Biochemist: The target is a LexA repressor DNA-binding domain-containing protein from Enterococcus.

Target sequence: MLRRDRIIVFIDSYMREQGCSPTVREICANEGIKTTSLIHRHLVRLEKKGLLYRERRFQSRGLRFTDKGRAYVSEVKESELMAVQSE

Starting nanobody, numbered sequentially: QVQLVESGGGLVQAGGSLRLSCAASGNIGDIYLMGWYRQTPGSQRELVATIVIRSSSGAGNTNYVDSVKGRFTISGDNAKNTVYLQMSSLKPEDTAVYYCNLVILDPFSGRRQDYWGQGTQVTVSS

Predicted complex (target, then binder):
């Protein structure tokens, strides 16, 4: 699974379990990365693709999925579940 | 912890029907894969049917091995975390131990985790 896809799956899972979006530092911790700039670049790319947007009121926990982003996450999860069947 | 409980096996005459069920318990997530495999002595487990289940919308994509298409139907009840295999037009060749399978994703690592039931015998006599 690509890092981009792990990041969006983590964001979705975090929201479902915690009731809020993860911070960039929490995303870094999940990826085993110390440098927040790499995660910020991934997030900028995901926003440019129309998968995420930022809700200003929630500051560091402002990441949100668009409808396109929710559909993409669903497809990534389903593809990963079915990978064993493809062998 | 995740557990699977299978039921519904038994002895049936050729041409008959059986319905297998498998209930999952524990935290299995918002999307998961359930299915049935079967095994005869001396052979590897063979895929029979799978179904994708979403907690928000219920049953999704299904897949079947060619030998059961048109005879077996897999379905899910996401309210009960349960999958069913309706087996019809049974043949002696369908005789096997049937195993329920659950595949989930770890919510943080995204890694697949597989769970298996204990198996239920299906015997089709001629």
């Amino acid at each position: 699974m690509l890092r981009r896809d792990r990041i969006i799956v983590f964001i979705d899972s975090y929201m479902r379990e915690q009731g809020c979006s993860p911070t960039v530092r929490e995303i870094c911790a999940n990826e085993g990365i110390k440098t927040t700039s790499l995660i910020h670049r991934h997030l900028v790319r995901l926003e440019k693709k129309g998968l995420l947007y930022r809700e200003r009121r929630f500051q560091s926990r402002g990441l949100r999925f668009t409808d396109k982003g929710r559909a993409y996450v669903s497809e990534v999860k389903e593809s990963e579940l079915m990978a064993v069947q493809s062998e | 912890q995740v557990q699977l409980v299978e039921s519904g096996g038994g002895l049936v005459q050729a041409g008959g029907s059986l319905r297998l069920s498998c209930a999952a318990s524990g935290n299995i997530g918002d999307i998961y894969l359930m299915g049935w495999y079967r095994q005869t002595p001396g052979s590897q487990r063979e895929l029979v049917a799978t179904i994708v289940i979403r907690s928000s919308s219920g049953a999704g994509n299904t897949n079947y091995v060619d030998s059961v298409k048109g005879r077996f139907t897999i379905s899910g009840d996401n309210a009960k975390n349960t999958v069913y295999l309706q087996m019809s037009s049974l043949k002696p060749e369908d005789t096997a131990v049937y195993y329920c399978n659950l595949v989930i994703l770890d919510p943080f690592s995204g890694r697949r985790q597989d769970y298996w039931g204990q198996g239920t015998q299906v015997t089709v006599s001629s």

Structural biologist: All structures and binding changes here are computed predictions, not laboratory measurements.

Biochemist: The first step is R112Y, in the binder's CDR3. The arginine lies against target E80, L81 and V84, hydrogen bonding to the backbones of E80 and L81. What happens?

Structural biologist: Predicted affinity falls sharply, and the starting design remains our reference. The binder cannot be placed reliably, so I can only suggest that a rigid aromatic ring fits poorly here.

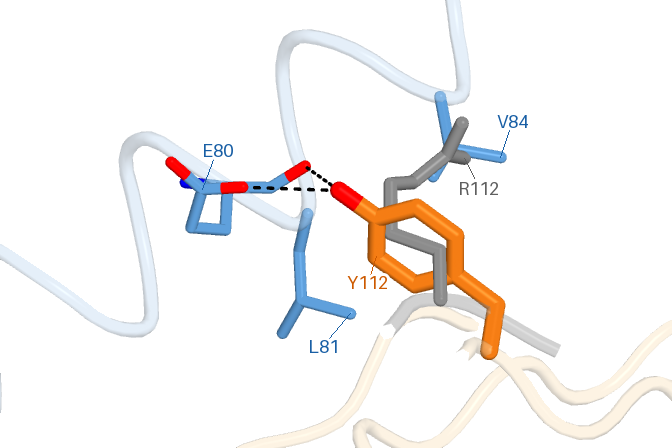
R112Y with target E80, L81 and V84; the old side chain is gray, the new one orange and target residues blue. Only one of the repeated predictions is pictured each time, with dashes for its possible hydrogen bonds; the discussion ignores those that don't recur across predictions.

Biochemist: What about R112V, replacing the same contacts with a small hydrophobe?

Structural biologist: Predicted binding is essentially unchanged, so arginine stays. Valine rests against target E80 and V84, and binder V103 also reaches V84. The arginine's hydrogen bonds appear dispensable.

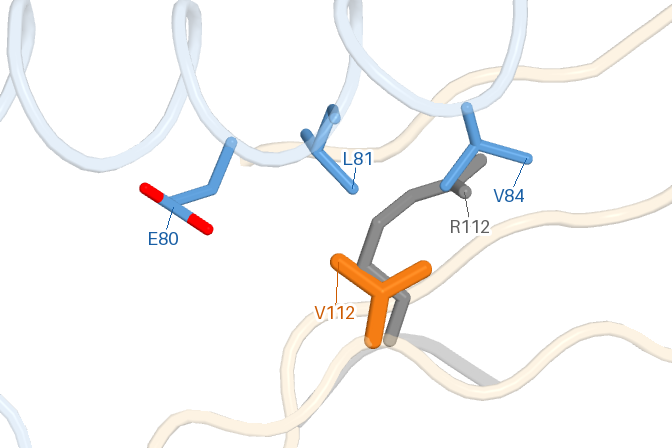
R112V beside target E80, L81 and V84.

Biochemist: G110Q adds a side chain where CDR3 only grazes target M1 and E80.

Structural biologist: The calculation has no real preference, and we keep glycine. Glutamine meets target V9, apparently to little benefit.

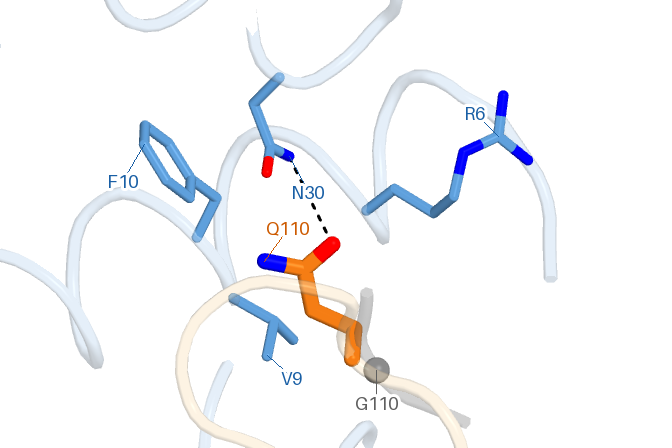
G110Q with target R6, V9, F10 and N30.

Biochemist: And R112W, where arginine contacts target E80, L81 and V84?

Structural biologist: It is a far poorer predicted binder, with no dependable placement on the target. Together with tyrosine, this suggests that the site does not accommodate bulky aromatics.

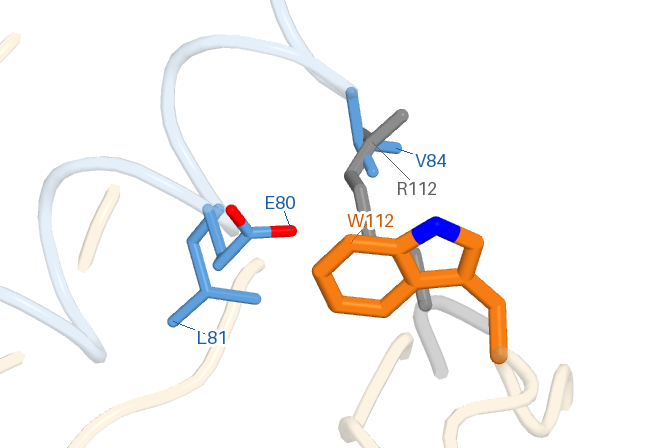
R112W alongside target E80, L81 and V84.

Biochemist: P107N replaces a CDR3 proline whose backbone hydrogen bonds to target S13.

Structural biologist: It is level with the reference by the score and is not kept. Asparagine preserves that bond and adds packing and a hydrogen bond with target E17. Losing proline's rigidity may offset those gains.

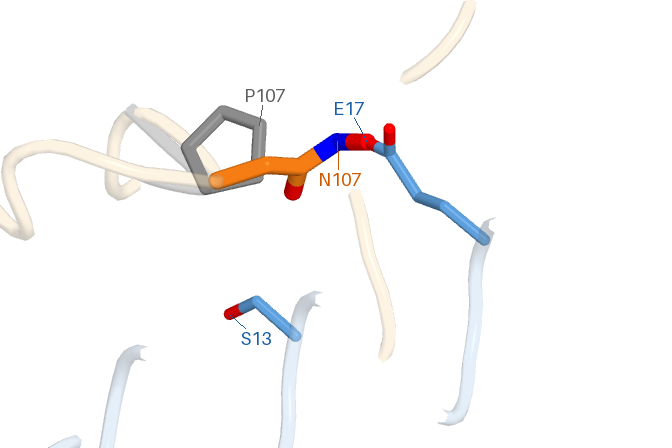
P107N with target S13 and E17.

Biochemist: How does R112L fare, giving up arginine's bonds to the target's E80 and L81 backbone?

Structural biologist: Predicted affinity holds steady, and the reference stands. Leucine contacts target E80, while binder L33 gains target V84 and binder L105 loses target E80 and L81. An aliphatic side chain again seems acceptable.

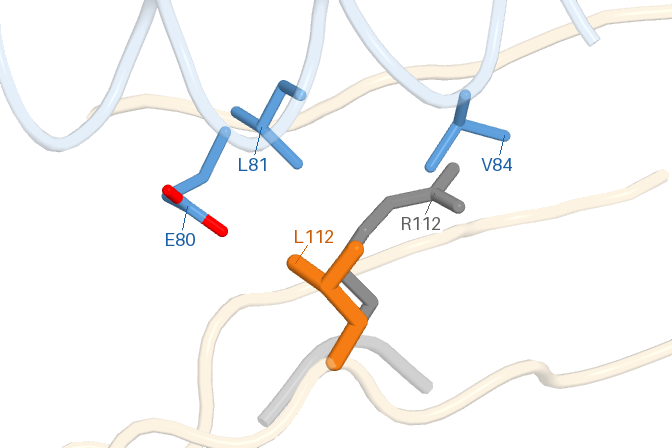
R112L near target E80, L81 and V84.

Biochemist: Next is F108I. This CDR3 phenylalanine sits against target F10, and its backbone bonds to target N30.

Structural biologist: The mutation is predicted to improve binding and enters the reference. Isoleucine only brushes F10. Binder S109 and R111 now hydrogen bond to target N30, although R111 approaches the similarly charged target R6 and binder P107 loses its bond to target S13. A smaller side chain may let the loop settle more comfortably.

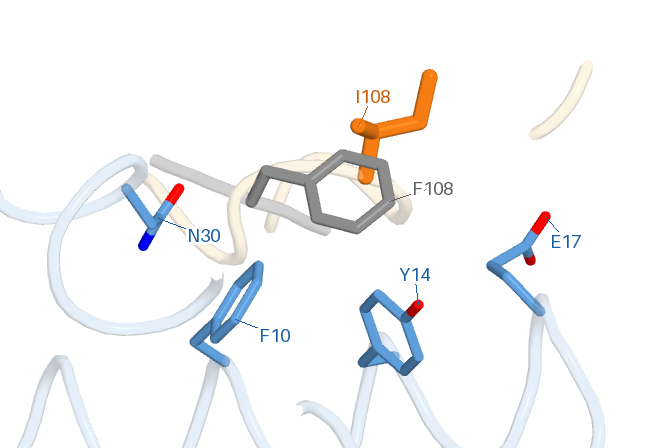
F108I with target F10, Y14, E17 and N30.

Biochemist: In CDR1, N27Y replaces an asparagine that hydrogen bonds to target E17.

Structural biologist: That is disfavored by the calculation, so asparagine stays. Tyrosine scarcely reaches E17, and binder S109 and R111 lose their bonds to target N30. The missing polar contacts probably account for the cost.

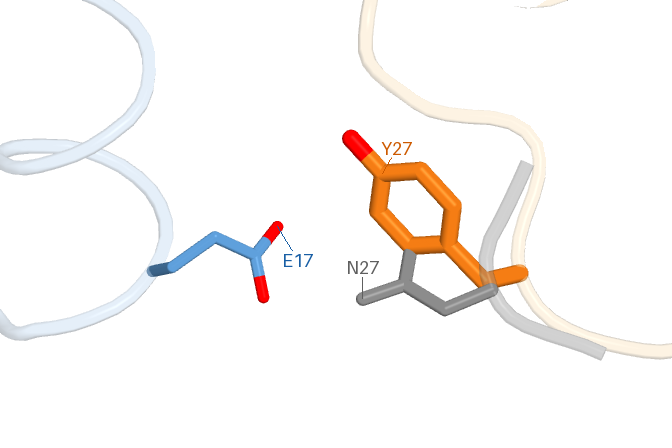
N27Y beside target E17.

Biochemist: What of L105F? This CDR3 leucine nestles against K77, E80 and L81 on a target helix.

Structural biologist: Predicted affinity rises, making F108I+L105F the reference. Phenylalanine contacts the same residues, and its ring may better cover L81 and the hydrocarbon portions of K77 and E80. Binder L33 and T50 also gain contact with target V84 and Q85, respectively, while binder R112 loses its bonds to the target backbone.

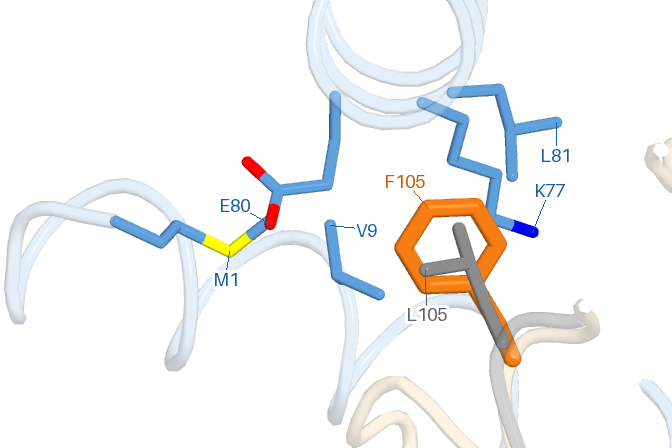
L105F among target M1, V9, K77, E80 and L81.

Biochemist: D30S changes a CDR1 aspartate that forms salt bridges with target R16 and K77 but sits near the target's negative D12.

Structural biologist: It is predicted to impair binding and is dropped. Serine makes no lasting contact, and binder R54 and N61 lose hydrogen bonds to target S74 and E78. The salt bridges seem to outweigh any repulsion from D12.

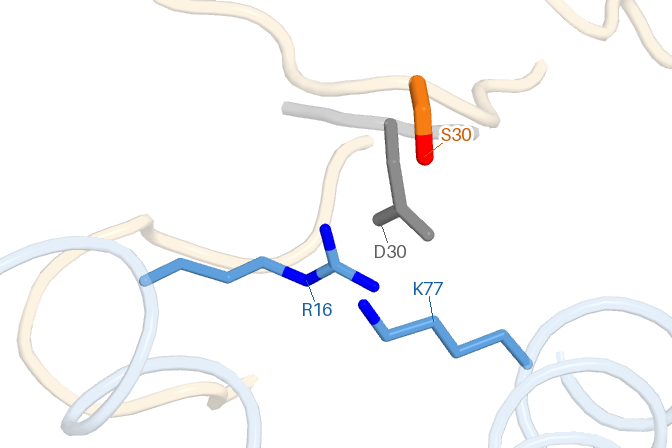
D30S with target R16 and K77.

Biochemist: D106R reverses a CDR3 charge at a position that just skims target S13.

Structural biologist: This is superior by the score and joins the reference. Arginine also only skims S13, so direct contacts don't explain the result. Binder I108 now lies against target Y14 and E17, with a backbone-to-backbone hydrogen bond to Y14, while binder S109 and R111 give up links to target N30 and E31. The benefit may come from a rearranged loop.

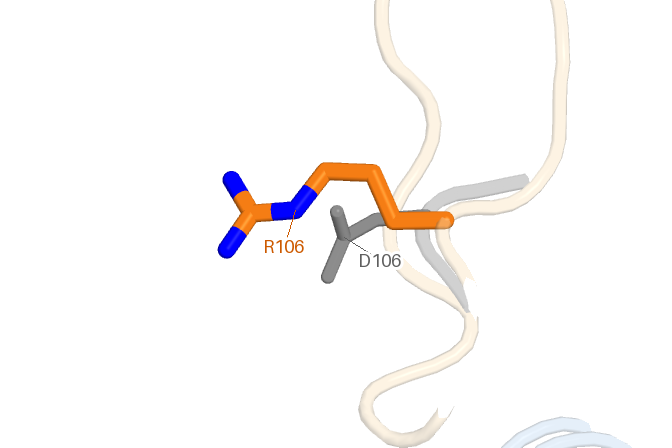
D106R, with no target residue close enough to be drawn.

Biochemist: And N27R, at the asparagine bonded to target E17?

Structural biologist: It is an equivalent predicted binder, so the reference is unchanged. Arginine forms a salt bridge with E17, suggesting that either kind of polar partnership serves.

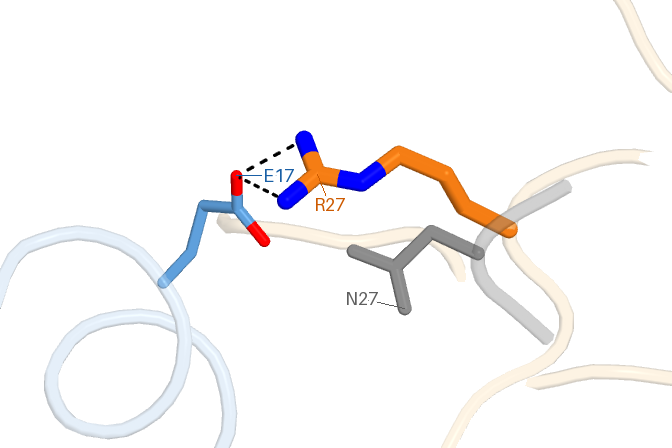
N27R next to target E17.

Biochemist: F105L puts leucine back where phenylalanine covers target K77, E80 and L81.

Structural biologist: The reversion is inferior by the score, and phenylalanine stays. Leucine keeps K77 and L81 but misses E80. Binder L33 loses target V84 and Q85, and binder R112 loses a salt bridge to E80. The ring appears to support packing along this helix.

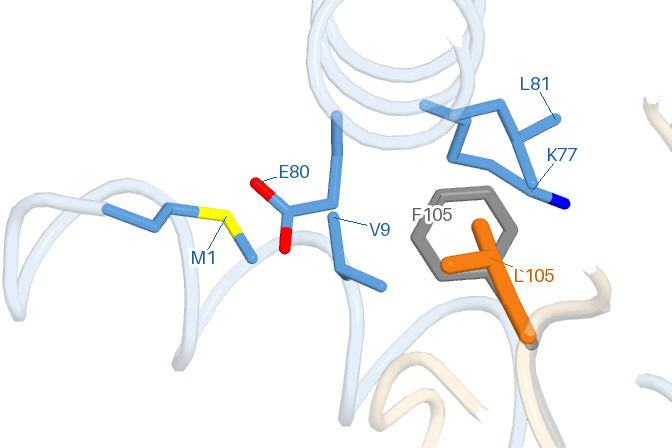
F105L among target M1, V9, K77, E80 and L81.

Biochemist: I108V shortens the isoleucine now resting on target Y14, E17 and Q18.

Structural biologist: Predicted affinity hardly moves, and we retain isoleucine. Valine keeps the backbone bond to Y14 and the packing against Y14 and E17, so the lost Q18 contact seems minor.

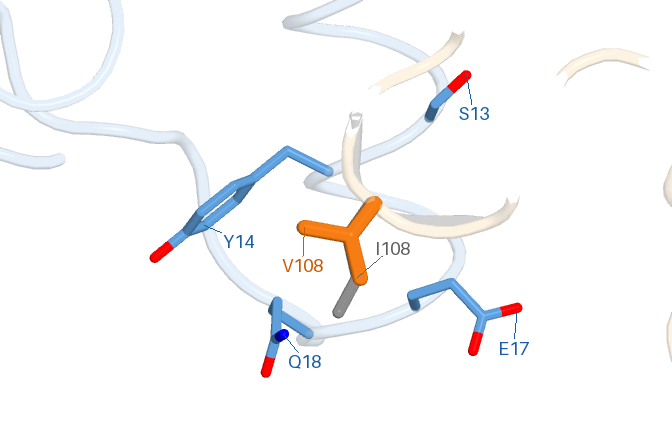
I108V with target S13, Y14, E17 and Q18.

Biochemist: What does R112V do in this reference, where arginine forms a salt bridge with target E80 and leans on V84?

Structural biologist: The calculation is again indifferent, and arginine remains. Valine makes only glancing contact with either residue, while binder F105 gains target V9. The salt bridge looks optional.

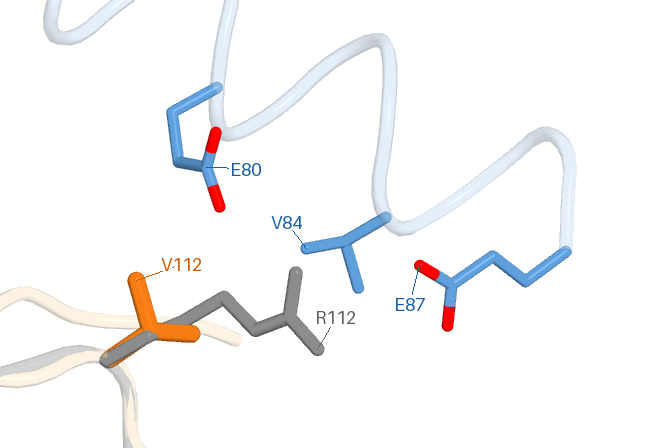
R112V near target E80, V84 and E87.

Biochemist: S109N enlarges a CDR3 serine that lightly touches target F10, S13 and N30.

Structural biologist: Predicted affinity falls, so serine stays. Asparagine settles against F10, but binder I108 loses its backbone bond to target Y14 and its packing with Y14 and E17. The larger residue may pull its neighbor out of place.

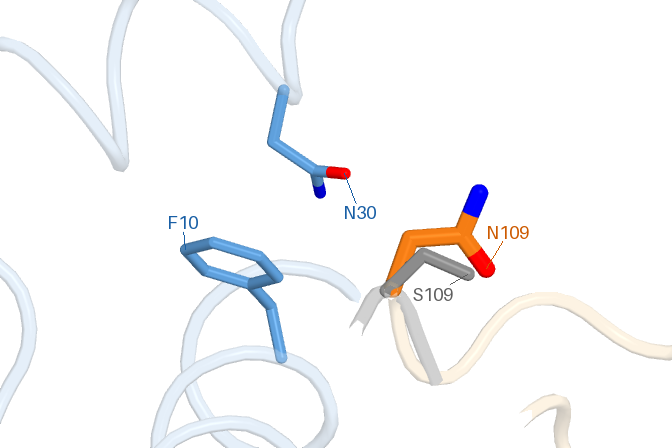
S109N beside target F10 and N30.

Biochemist: Y32F removes the hydroxyl from a CDR1 tyrosine in marginal contact with target L81.

Structural biologist: Predicted binding is much the same, and the mutation is not adopted. Phenylalanine is equally peripheral, so the hydroxyl probably contributes little.

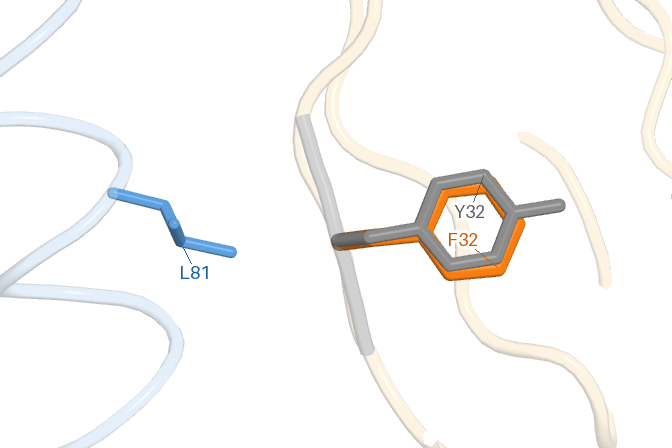
Y32F with target L81.

Biochemist: F105R puts a positive charge where the ring meets target K77, E80 and L81.

Structural biologist: It is strongly disfavored by the calculation and is discarded. Arginine does form a salt bridge with E80 and a hydrogen bond to the K77 backbone, but it loses L81. Binder L33 also loses target V84 and Q85, and binder N27 its bond to target E17. The new polar contacts apparently cannot replace hydrophobic coverage.

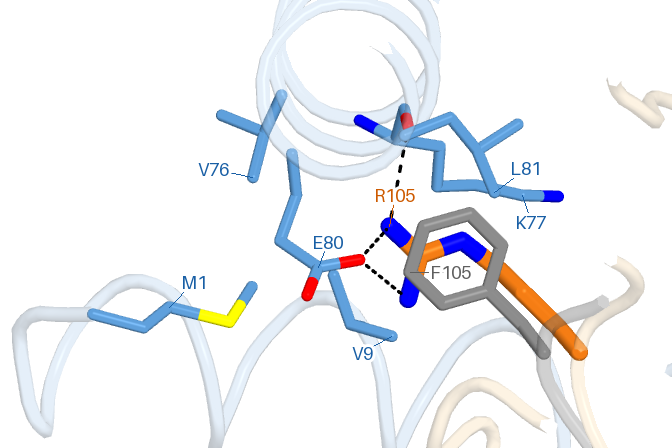
F105R among target residues including K77, E80 and L81.

Biochemist: And R112M, replacing the arginine that pairs with target E80 and contacts V84?

Structural biologist: It roughly ties with the reference by the score and is not kept. Methionine lies along target E80 and L81, consistent with a site that accepts several nonaromatic side chains.

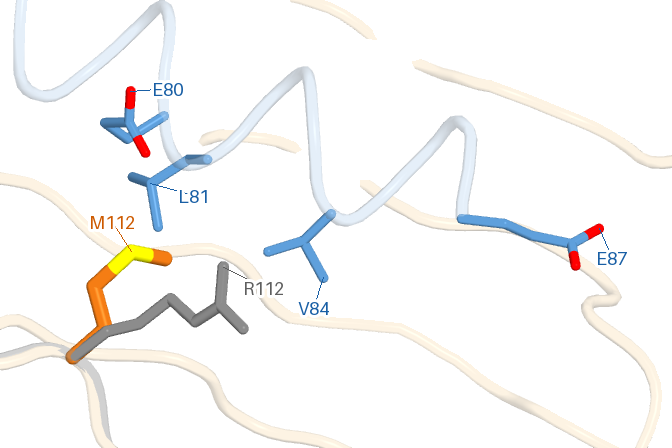
R112M with target E80, L81, V84 and E87.

Biochemist: Which design comes out best overall?

Structural biologist: L105F+D106R+F108I, a far better predicted binder than the start, with a confidently modelled interface.

Final sequence: QVQLVESGGGLVQAGGSLRLSCAASGNIGDIYLMGWYRQTPGSQRELVATIVIRSSSGAGNTNYVDSVKGRFTISGDNAKNTVYLQMSSLKPEDTAVYYCNLVIFRPISGRRQDYWGQGTQVTVSS

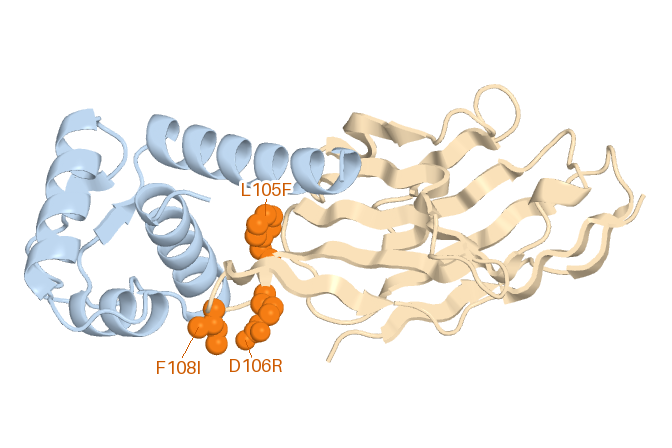
The final complex, with the target pale blue, the binder pale orange and side chains that differ from the start as orange spheres.

Biochemist: So what does this target want from a binder?

Structural biologist: The predictions favor hydrophobic coverage of the target helix around L81, supplied by binder I31, L33, V52, V103 and F105. At 105, phenylalanine is preferred to leucine and greatly preferred to arginine. Binder R54, T50 and N63 add polar contacts along that helix, though no step varies them.

In CDR1, they favor aspartate at 30 for target R16 and K77, and asparagine or arginine at 27 for target E17. In CDR3, they favor arginine over aspartate at 106, probably indirectly, and isoleucine or valine at 108 against target Y14 and E17, with a small serine beside it at 109.

Binder position 112 accepts arginine or an aliphatic side chain. The predictions argue most strongly against tyrosine or tryptophan there and arginine at 105, and also against tyrosine at 27, serine at 30 and asparagine at 109.